The target was the flagellar biosynthesis component FlhA from Eubacteriales.

Target sequence: MEKVRASLKRTITRMYCEDGNMKVITLDAGLERTMVNSLARGENGLYLALSPELLQSLIRQVAEESRKFNNLSSPPLILTSQVMRIHFYHLIEQFYPNVRVLSFNEVASNVQIQAIGSLRLEDDLEEKGTA

Starting binder sequence: SRRAKKLEEKAKKFGEKAEKSGDPYKAYRAFQLAFAMLMLLREEEEEEEDEELEELIKEAKRLVKKYAKLYKKLLQ

Predicted complex (target, then binder):
């Protein structure tokens, strides 16, 4: 167990770190609490039963925050709690398959985590203007 | 745009199942897929302009609204 997890953490570090610094998008605590409370039982297990408005807001935020990685060697990287990682990954994989989702326990302890963006609750019930 | 058409097909399949079964999860899946279709098409539009793309975007928007409404209805 320990050797396997150490090897996985080192591989993850090599893939996403620059100079011992891992740039990430984080989840605001309010958003994460809302997401945990939104887990519902479906026919195929648990799913995030977010309101359509929240899902639309979240996906737009992911796209917007991911642009911060355009000039970086790392792909867009979202850091979540261990509990949320798989559910959040399944939520966004249909939209942005190149965005990576990690939990805190998948990152080596000697890595400096730099939050360059965050996903948050936005109580925006109006659709944003688009062309 | 083959990916957008595949997403559309899947969304409509879940939507039909949701309407027949009343299962809110299936409506939610239909909504997610329609919204993914819309986001994909908007990214393609940024790269190239295309009249067929504009029509697909209109259809994706229609499906997003349809399945969001269906999902909210079935949650009641």
């Amino acid at each position: 167990m320990e050797k396997v997890r150490a090897s996985l953490k080192r591989t993850i570090t090599r893939m996403y770190c620059e100079d011992g610094n891992m740039k990430v998008i984080t989840l605001d605590a309010g958003l994460e609490r809302t997401m945990v409370n939104s887990l519902a039982r479906g026919e195929n297990g648990l799913y995030l039963a977010l309101s359509p408005e929240l899902l639309q807001s979240l996906i737009r935020q992911v796209a917007e925050e991911s642009r911060k990685f355009n000039n970086l060697s790392s792909p867009p990287l979202i850091l979540t709690s261990q509990v949320m990682r798989i559910h959040f990954y399944h939520l966004i994989e249909q939209f942005y398959p190149n965005v990576r989702v990690l939990s805190f326990n998948e990152v080596a302890s000697n890595v400096q985590i730099q939050a360059i963006g965050s996903l948050r609750l936005e109580d925006d019930l109006e659709e944003k203007g688009t062309a | 745009s083959r990916r957008a058409k595949k997403l559309e097909e899947k969304a409509k399949k879940f939507g039909e199942k949701a309407e027949k079964s009343g299962d809110p999860y299936k409506a939610y899946r239909a909504f997610q897929l329609a919204f993914a279709m819309l986001m994909l098409l908007r990214e393609e539009e940024e790269e190239e302009e295309d009249e067929e793309l504009e029509e697909l975007i209109k259809e994706a928007k229609r499906l997003v609204k349809k399945y969001a409404k269906l999902y909210k209805k079935l949650l009641q």

All structures here were modeled, so every effect on binding is a prediction, not a measurement.

## Design 1: position 31

Mutating phenylalanine 31 to serine, in the binder's second helix, made binding far less likely, by the model. The phenyl ring had rested on the target's Pro52, Leu55 and Gln56, and with serine the binder could no longer be placed reliably. A small polar side chain probably could not cover this largely nonpolar patch. The starting sequence remained the template.

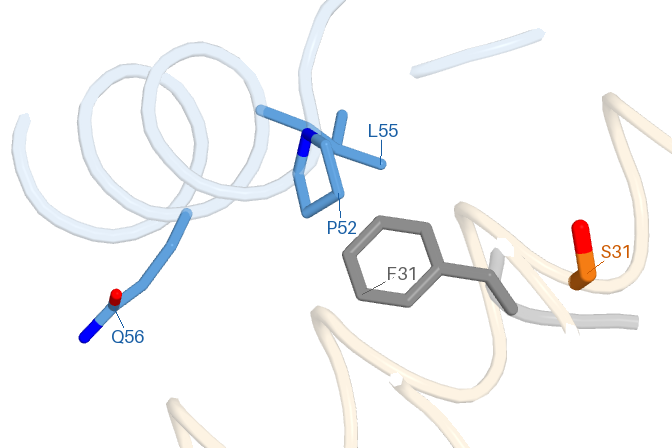
Phenylalanine 31 to serine beside the target's Pro52, Leu55 and Gln56, with the old side chain gray, the new one orange and target residues blue. Here and below, any dashes link polar atoms that lie close in one sampled model; the text goes by what most predictions agree on, which may be fewer bonds.

## Design 2: position 28

Changing tyrosine 28 to glutamine, also in helix 2, gave a large predicted gain. Tyrosine had lain along target residues Tyr47 to Leu50, hydrogen bonding to the backbone of Leu48 and Leu50. Glutamine kept the Leu48 bond and the Tyr47 contact, and reached Leu55. The binder's Gln32 and Leu33 also made new contacts around the target's Leu91, Gln94 and Phe95, so the slimmer side chain may have let the helix settle more closely. This design became the template.

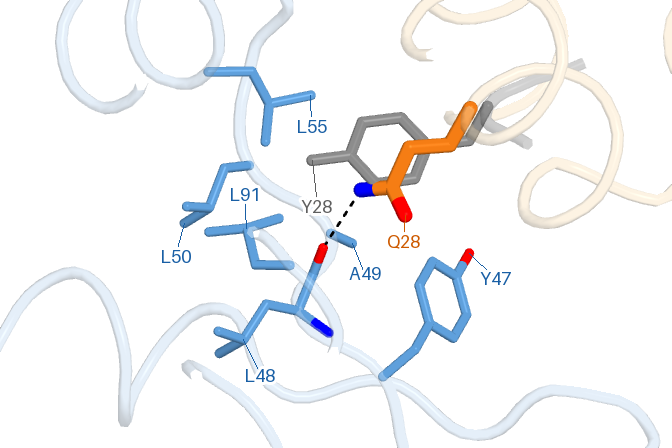
Tyrosine 28 to glutamine, with the target's Tyr47 to Leu50, Leu55 and Leu91.

## Design 3: positions 25, 28, 68 and 72

This design combined tyrosine 25 to phenylalanine and glutamine 28 to isoleucine in helix 2 with alanine 68 to tyrosine and lysine 72 to asparagine in helix 3. The predicted loss was large, and the template was kept. No dependable binding arrangement emerged. Isoleucine could not make glutamine's hydrogen bond to the target's Leu48, and a tyrosine at 68 may have crowded the target's Pro52, but no single mutation could be blamed.

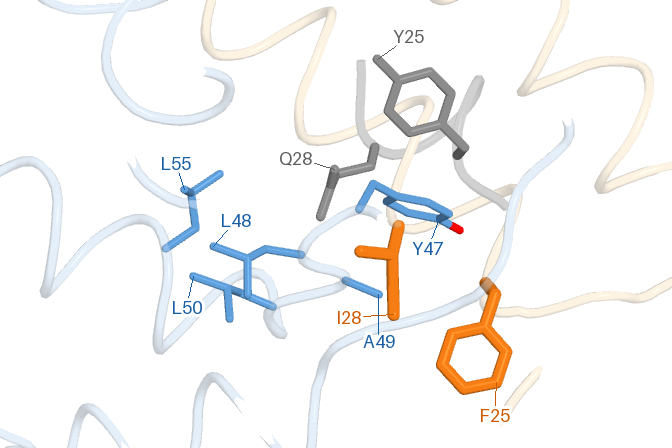
Glutamine 28 to isoleucine and tyrosine 25 to phenylalanine, near the target's Tyr47 to Leu50 and Leu55.

## Design 4: positions 29, 32, 53 and 75

Arginine 29 to methionine and glutamine 32 to valine in helix 2 came with leucine 53 to alanine and leucine 75 to alanine in helix 3. The resulting binder was more likely to bind, by the model, and became the template.

Arg29 had lacked a stable partner, whereas methionine lay against the target's Leu91 and Gln94. Val32 gave up a hydrogen bond to the Leu91 backbone but nestled among Leu55, Ile59 and Phe95. Binder positions 53 and 75 had little or no target contact before or after. A better hydrophobic match was a plausible explanation, although the gain belonged to the whole set.

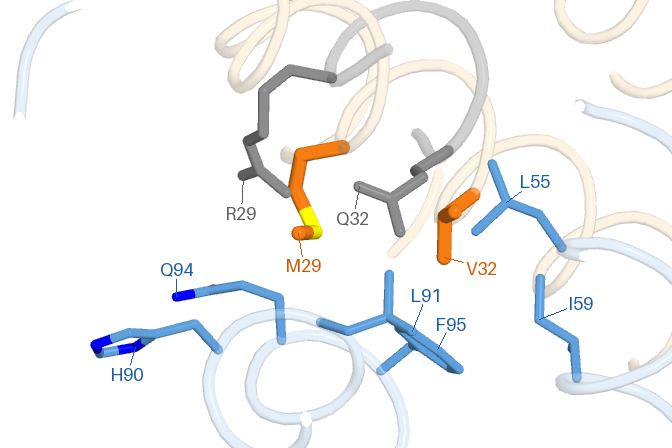
Glutamine 32 to valine and arginine 29 to methionine, among the target's Leu55, Ile59, His90, Leu91, Gln94 and Phe95.

## Design 5: position 33

Replacing leucine 33 with glycine in helix 2 produced a predicted gain. Leucine had contacted the target's Gln94 and Phe95, while glycine only grazed Phe95. However, Lys10 and Phe14 from the binder's first helix now packed against Phe95, with Lys10 also lying against Gln94. Glycine usually destabilizes a helix, but here it seemed to make room for the target's loop to meet helix 1. The mutation was carried into the template.

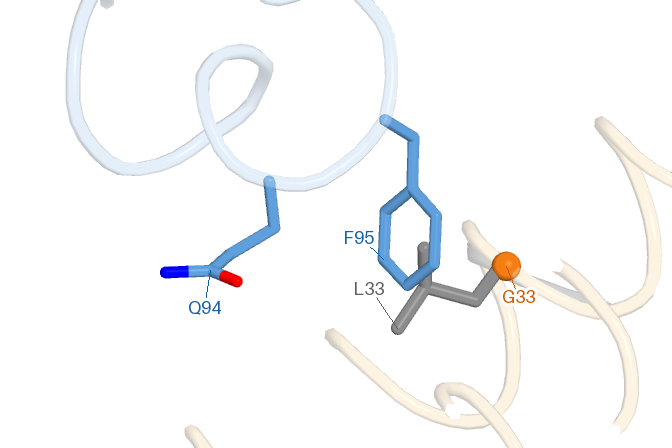
Leucine 33 to glycine, next to the target's Gln94 and Phe95.

## Design 6: position 75

Alanine 75 to glycine, at the end of helix 3, left predicted binding about the same. Both residues only brushed the target's Tyr47, so the methyl group apparently contributed little. The template retained alanine.

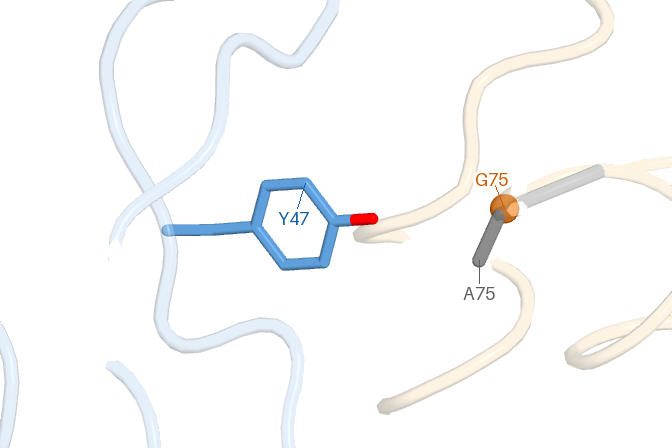
Alanine 75 to glycine, near the target's Tyr47.

## Design 7: positions 10, 29, 31 and 36

Lysine 10 to tyrosine in helix 1 was paired with methionine 29 to isoleucine, phenylalanine 31 to valine and alanine 36 to tyrosine in helix 2. The model rated this binder much less likely to bind, and the template stood.

Tyr10 still engaged the target's Gln94 and Phe95, and Tyr36 reached Ile59, Phe95 and Tyr96. But Ile29 lost Leu91, Val31 barely reached Leu55, and the binder's Phe14 came away from the target. Shrinking position 31 was a reasonable suspect given the serine result, though the added bulk at 36 could also have displaced helix 1.

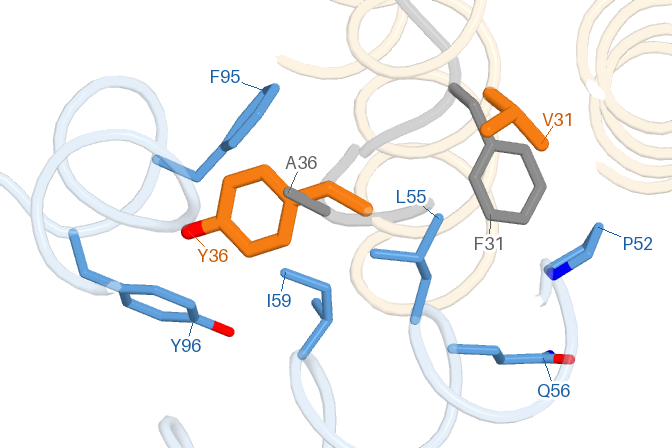
Alanine 36 to tyrosine and phenylalanine 31 to valine, with the target's Pro52, Leu55, Gln56, Ile59, Phe95 and Tyr96.

## Design 8: positions 28, 43, 64 and 72

Glutamine 28 to asparagine and glutamate 43 to arginine in helix 2, together with valine 64 to serine and lysine 72 to arginine in helix 3, brought a large predicted loss. None was adopted.

The shorter Asn28 kept the hydrogen bond to the target's Leu48 but lost the packing against Tyr47 and Leu55. The binder's Arg43 put a positive charge near the target's Arg67, and Ser64 lost valine's faint contact with Gln56. Arg72 formed a salt bridge with the target's Glu53. Poorer packing and charge repulsion may both have contributed.

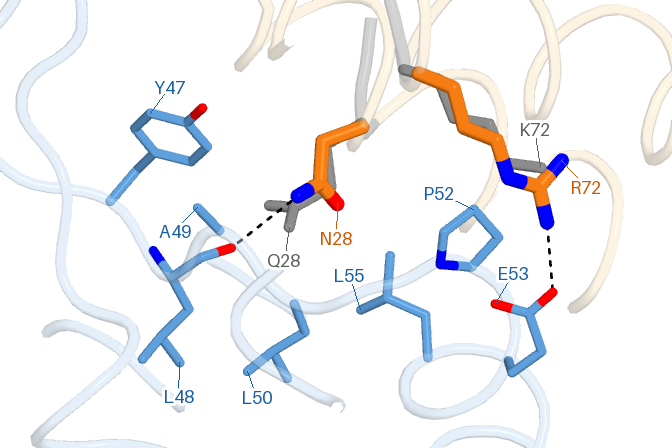
Glutamine 28 to asparagine and lysine 72 to arginine, with the target's Tyr47 to Leu50, Pro52, Glu53 and Leu55.

## Design 9: position 75

With alanine 75 to proline, the predicted chance of binding hardly moved. Proline skimmed the target's Tyr47 as alanine had, and the binder's Gln76 gained a hydrogen bond to that tyrosine. So near the chain's end, proline probably had little helix to disrupt. The template was unchanged.

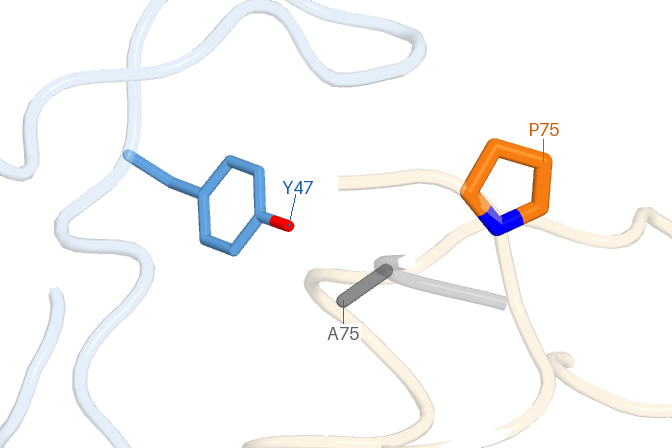
Alanine 75 to proline, beside the target's Tyr47.

## Design 10: position 25

Tyrosine 25 to glutamine, early in helix 2, made no clear difference to predicted binding. Tyrosine had contacted the target's Tyr47 and His90 and hydrogen bonded to the His90 backbone. Glutamine held only the Tyr47 contact, which suggested that the His90 interactions were dispensable. Tyrosine stayed in the template.

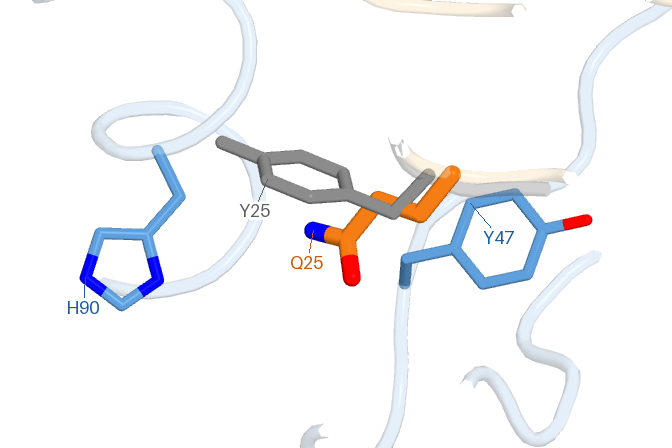
Tyrosine 25 to glutamine, with the target's Tyr47 and His90.

## Design 11: position 72

On its own, lysine 72 to arginine in helix 3 was neutral in the model and was not carried forward. Arginine preserved the packing against the target's Pro52 and added a salt bridge to Glu53, perhaps worth little because water competes for surface charges. This pointed to the other mutations as the likelier source of the loss in design 8.

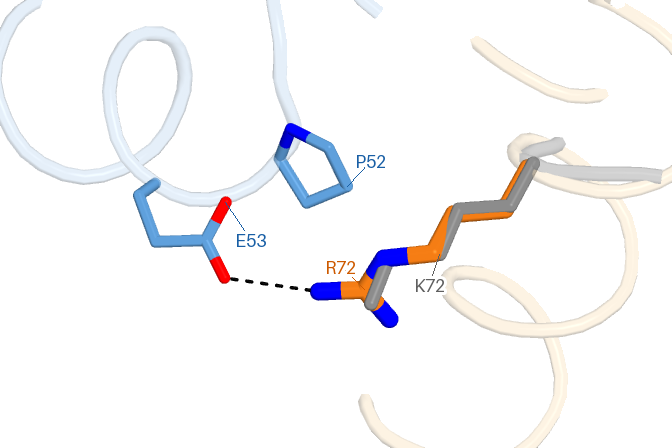
Lysine 72 to arginine, by the target's Pro52 and Glu53.

## Design 12: position 35

A large predicted loss followed the mutation of phenylalanine 35 to methionine, in the middle of helix 2. The ring had covered the target's Gln56 and Ile59, but methionine reached only Gln56, and several binder contacts farther away also dropped out. Hydrophobicity alone seemed insufficient here, with the broad, rigid ring probably needed to seat the helix. The template kept Phe35.

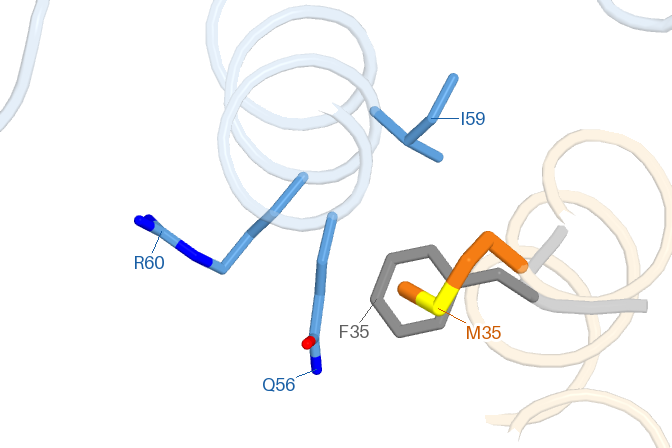
Phenylalanine 35 to methionine, facing the target's Gln56, Ile59 and Arg60.

## Design 13: position 29

Reverting methionine 29 to arginine made the binder less likely to bind, by the model. Arginine gained a salt bridge to the target's Glu93 and a hydrogen bond to Gln94, but gave up methionine's packing against Leu91 and Phe95. The binder's Lys10 and Phe14 lost Phe95 too. Nonpolar contact appeared more valuable than the new polar bonds, supporting a role for Met29 in the gain of design 4. Methionine was retained.

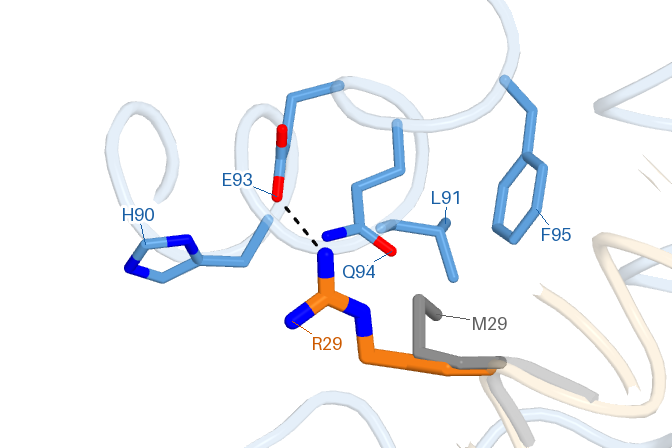
Methionine 29 to arginine, with the target's His90, Leu91, Glu93, Gln94 and Phe95.

## Design 14: position 24

Proline 24 to leucine, at the start of helix 2, resulted in a predicted loss. Proline had fitted against the target's Gly42 and Tyr47, whereas leucine scarcely met Tyr47. The binder's neighboring Asp23 also lost its hydrogen bond to the backbone of the target's Glu43. Proline's rigid ring may have held this turn in shape, and it remained in the template.

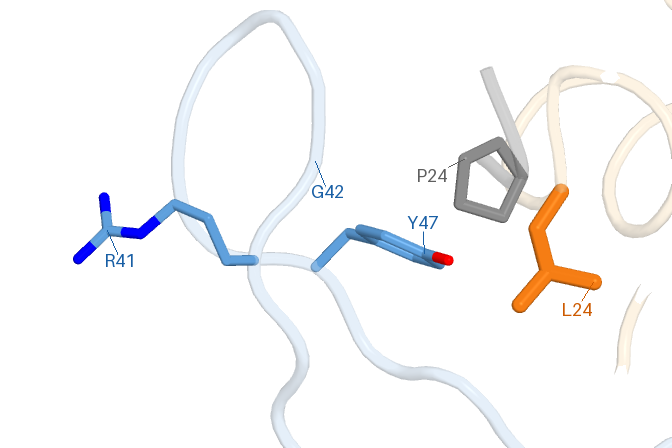
Proline 24 to leucine, near the target's Arg41, Gly42 and Tyr47.

## Design 15: position 75

Restoring the original residue, alanine 75 to leucine, gave neither a predicted gain nor a loss. Leucine reached the target's Ala49, while the binder's Tyr25 lost its packing against His90. Since alanine, glycine, proline and leucine all fared alike, this position seemed peripheral. The template stayed as it was.

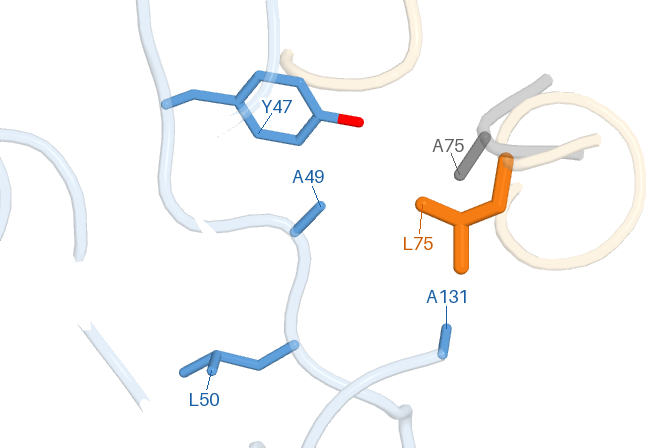
Alanine 75 to leucine, with the target's Tyr47, Ala49, Leu50 and Ala131.

## Design 16: position 24

By the model, proline 24 to asparagine left the binder less likely to bind, so it was not adopted. Like leucine, asparagine lost the target's Gly42 and made only marginal contact with Tyr47, and the binder's Asp23 again lost its hydrogen bond. Similar losses with polar and nonpolar replacements suggested that proline's shape was what mattered.

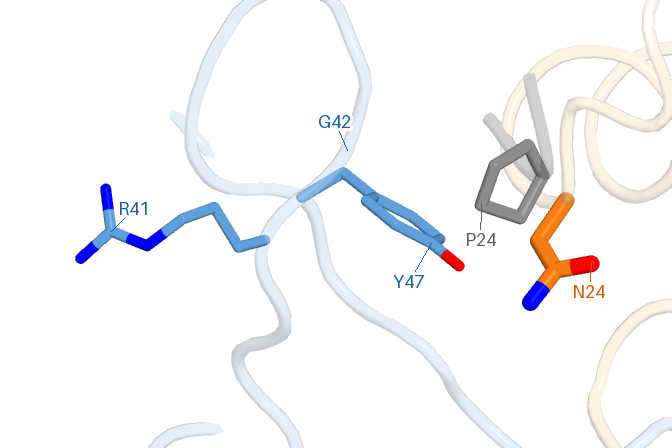
Proline 24 to asparagine, near the target's Arg41, Gly42 and Tyr47.

## The final design

Design 5 was the best overall and was predicted to be far more likely to bind than the start, with a confidently modeled interface. It carried Gln28, Met29, Val32, Gly33, Ala53 and Ala75.

Final binder sequence: SRRAKKLEEKAKKFGEKAEKSGDPYKAQMAFVGAFAMLMLLREEEEEEEDEEAEELIKEAKRLVKKYAKLYKKLAQ

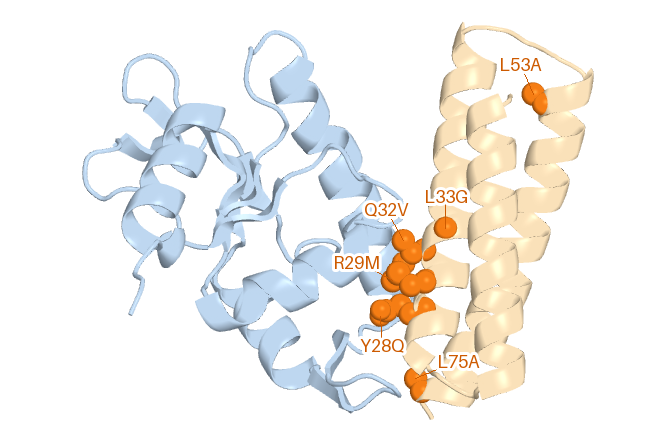
The final complex, with the target pale blue, the binder pale orange and side chains that differ from the start as orange spheres.

## What the target wanted

The predictions favored a largely hydrophobic face on the binder's second helix. Phe31 and Phe35 covered the target's Pro52, Leu55, Gln56 and Ile59, and aromatic rings appeared necessary at both positions. Met29 supplied nonpolar contact with the target's Leu91 and Phe95, and Val32 with Ile59 and Phe95, although valine was never tested alone.

Fit mattered alongside hydrophobicity. The model preferred glutamine to tyrosine at binder position 28, where it bonded to the target's Leu48 backbone while packing against Tyr47 and Leu55. It favored proline at 24, against the target's Gly42 and Tyr47, and glycine at 33, apparently leaving room for the binder's Lys10 and Phe14 to meet the target's Gln94 and Phe95.

Binder positions 25, 72 and 75 tolerated the single mutations tried, and added salt bridges brought no predicted gain. The predictions argued against replacing either Phe31 or Phe35 with a smaller side chain, removing Pro24, refilling position 33 with leucine, or trading Met29's nonpolar packing for a charge.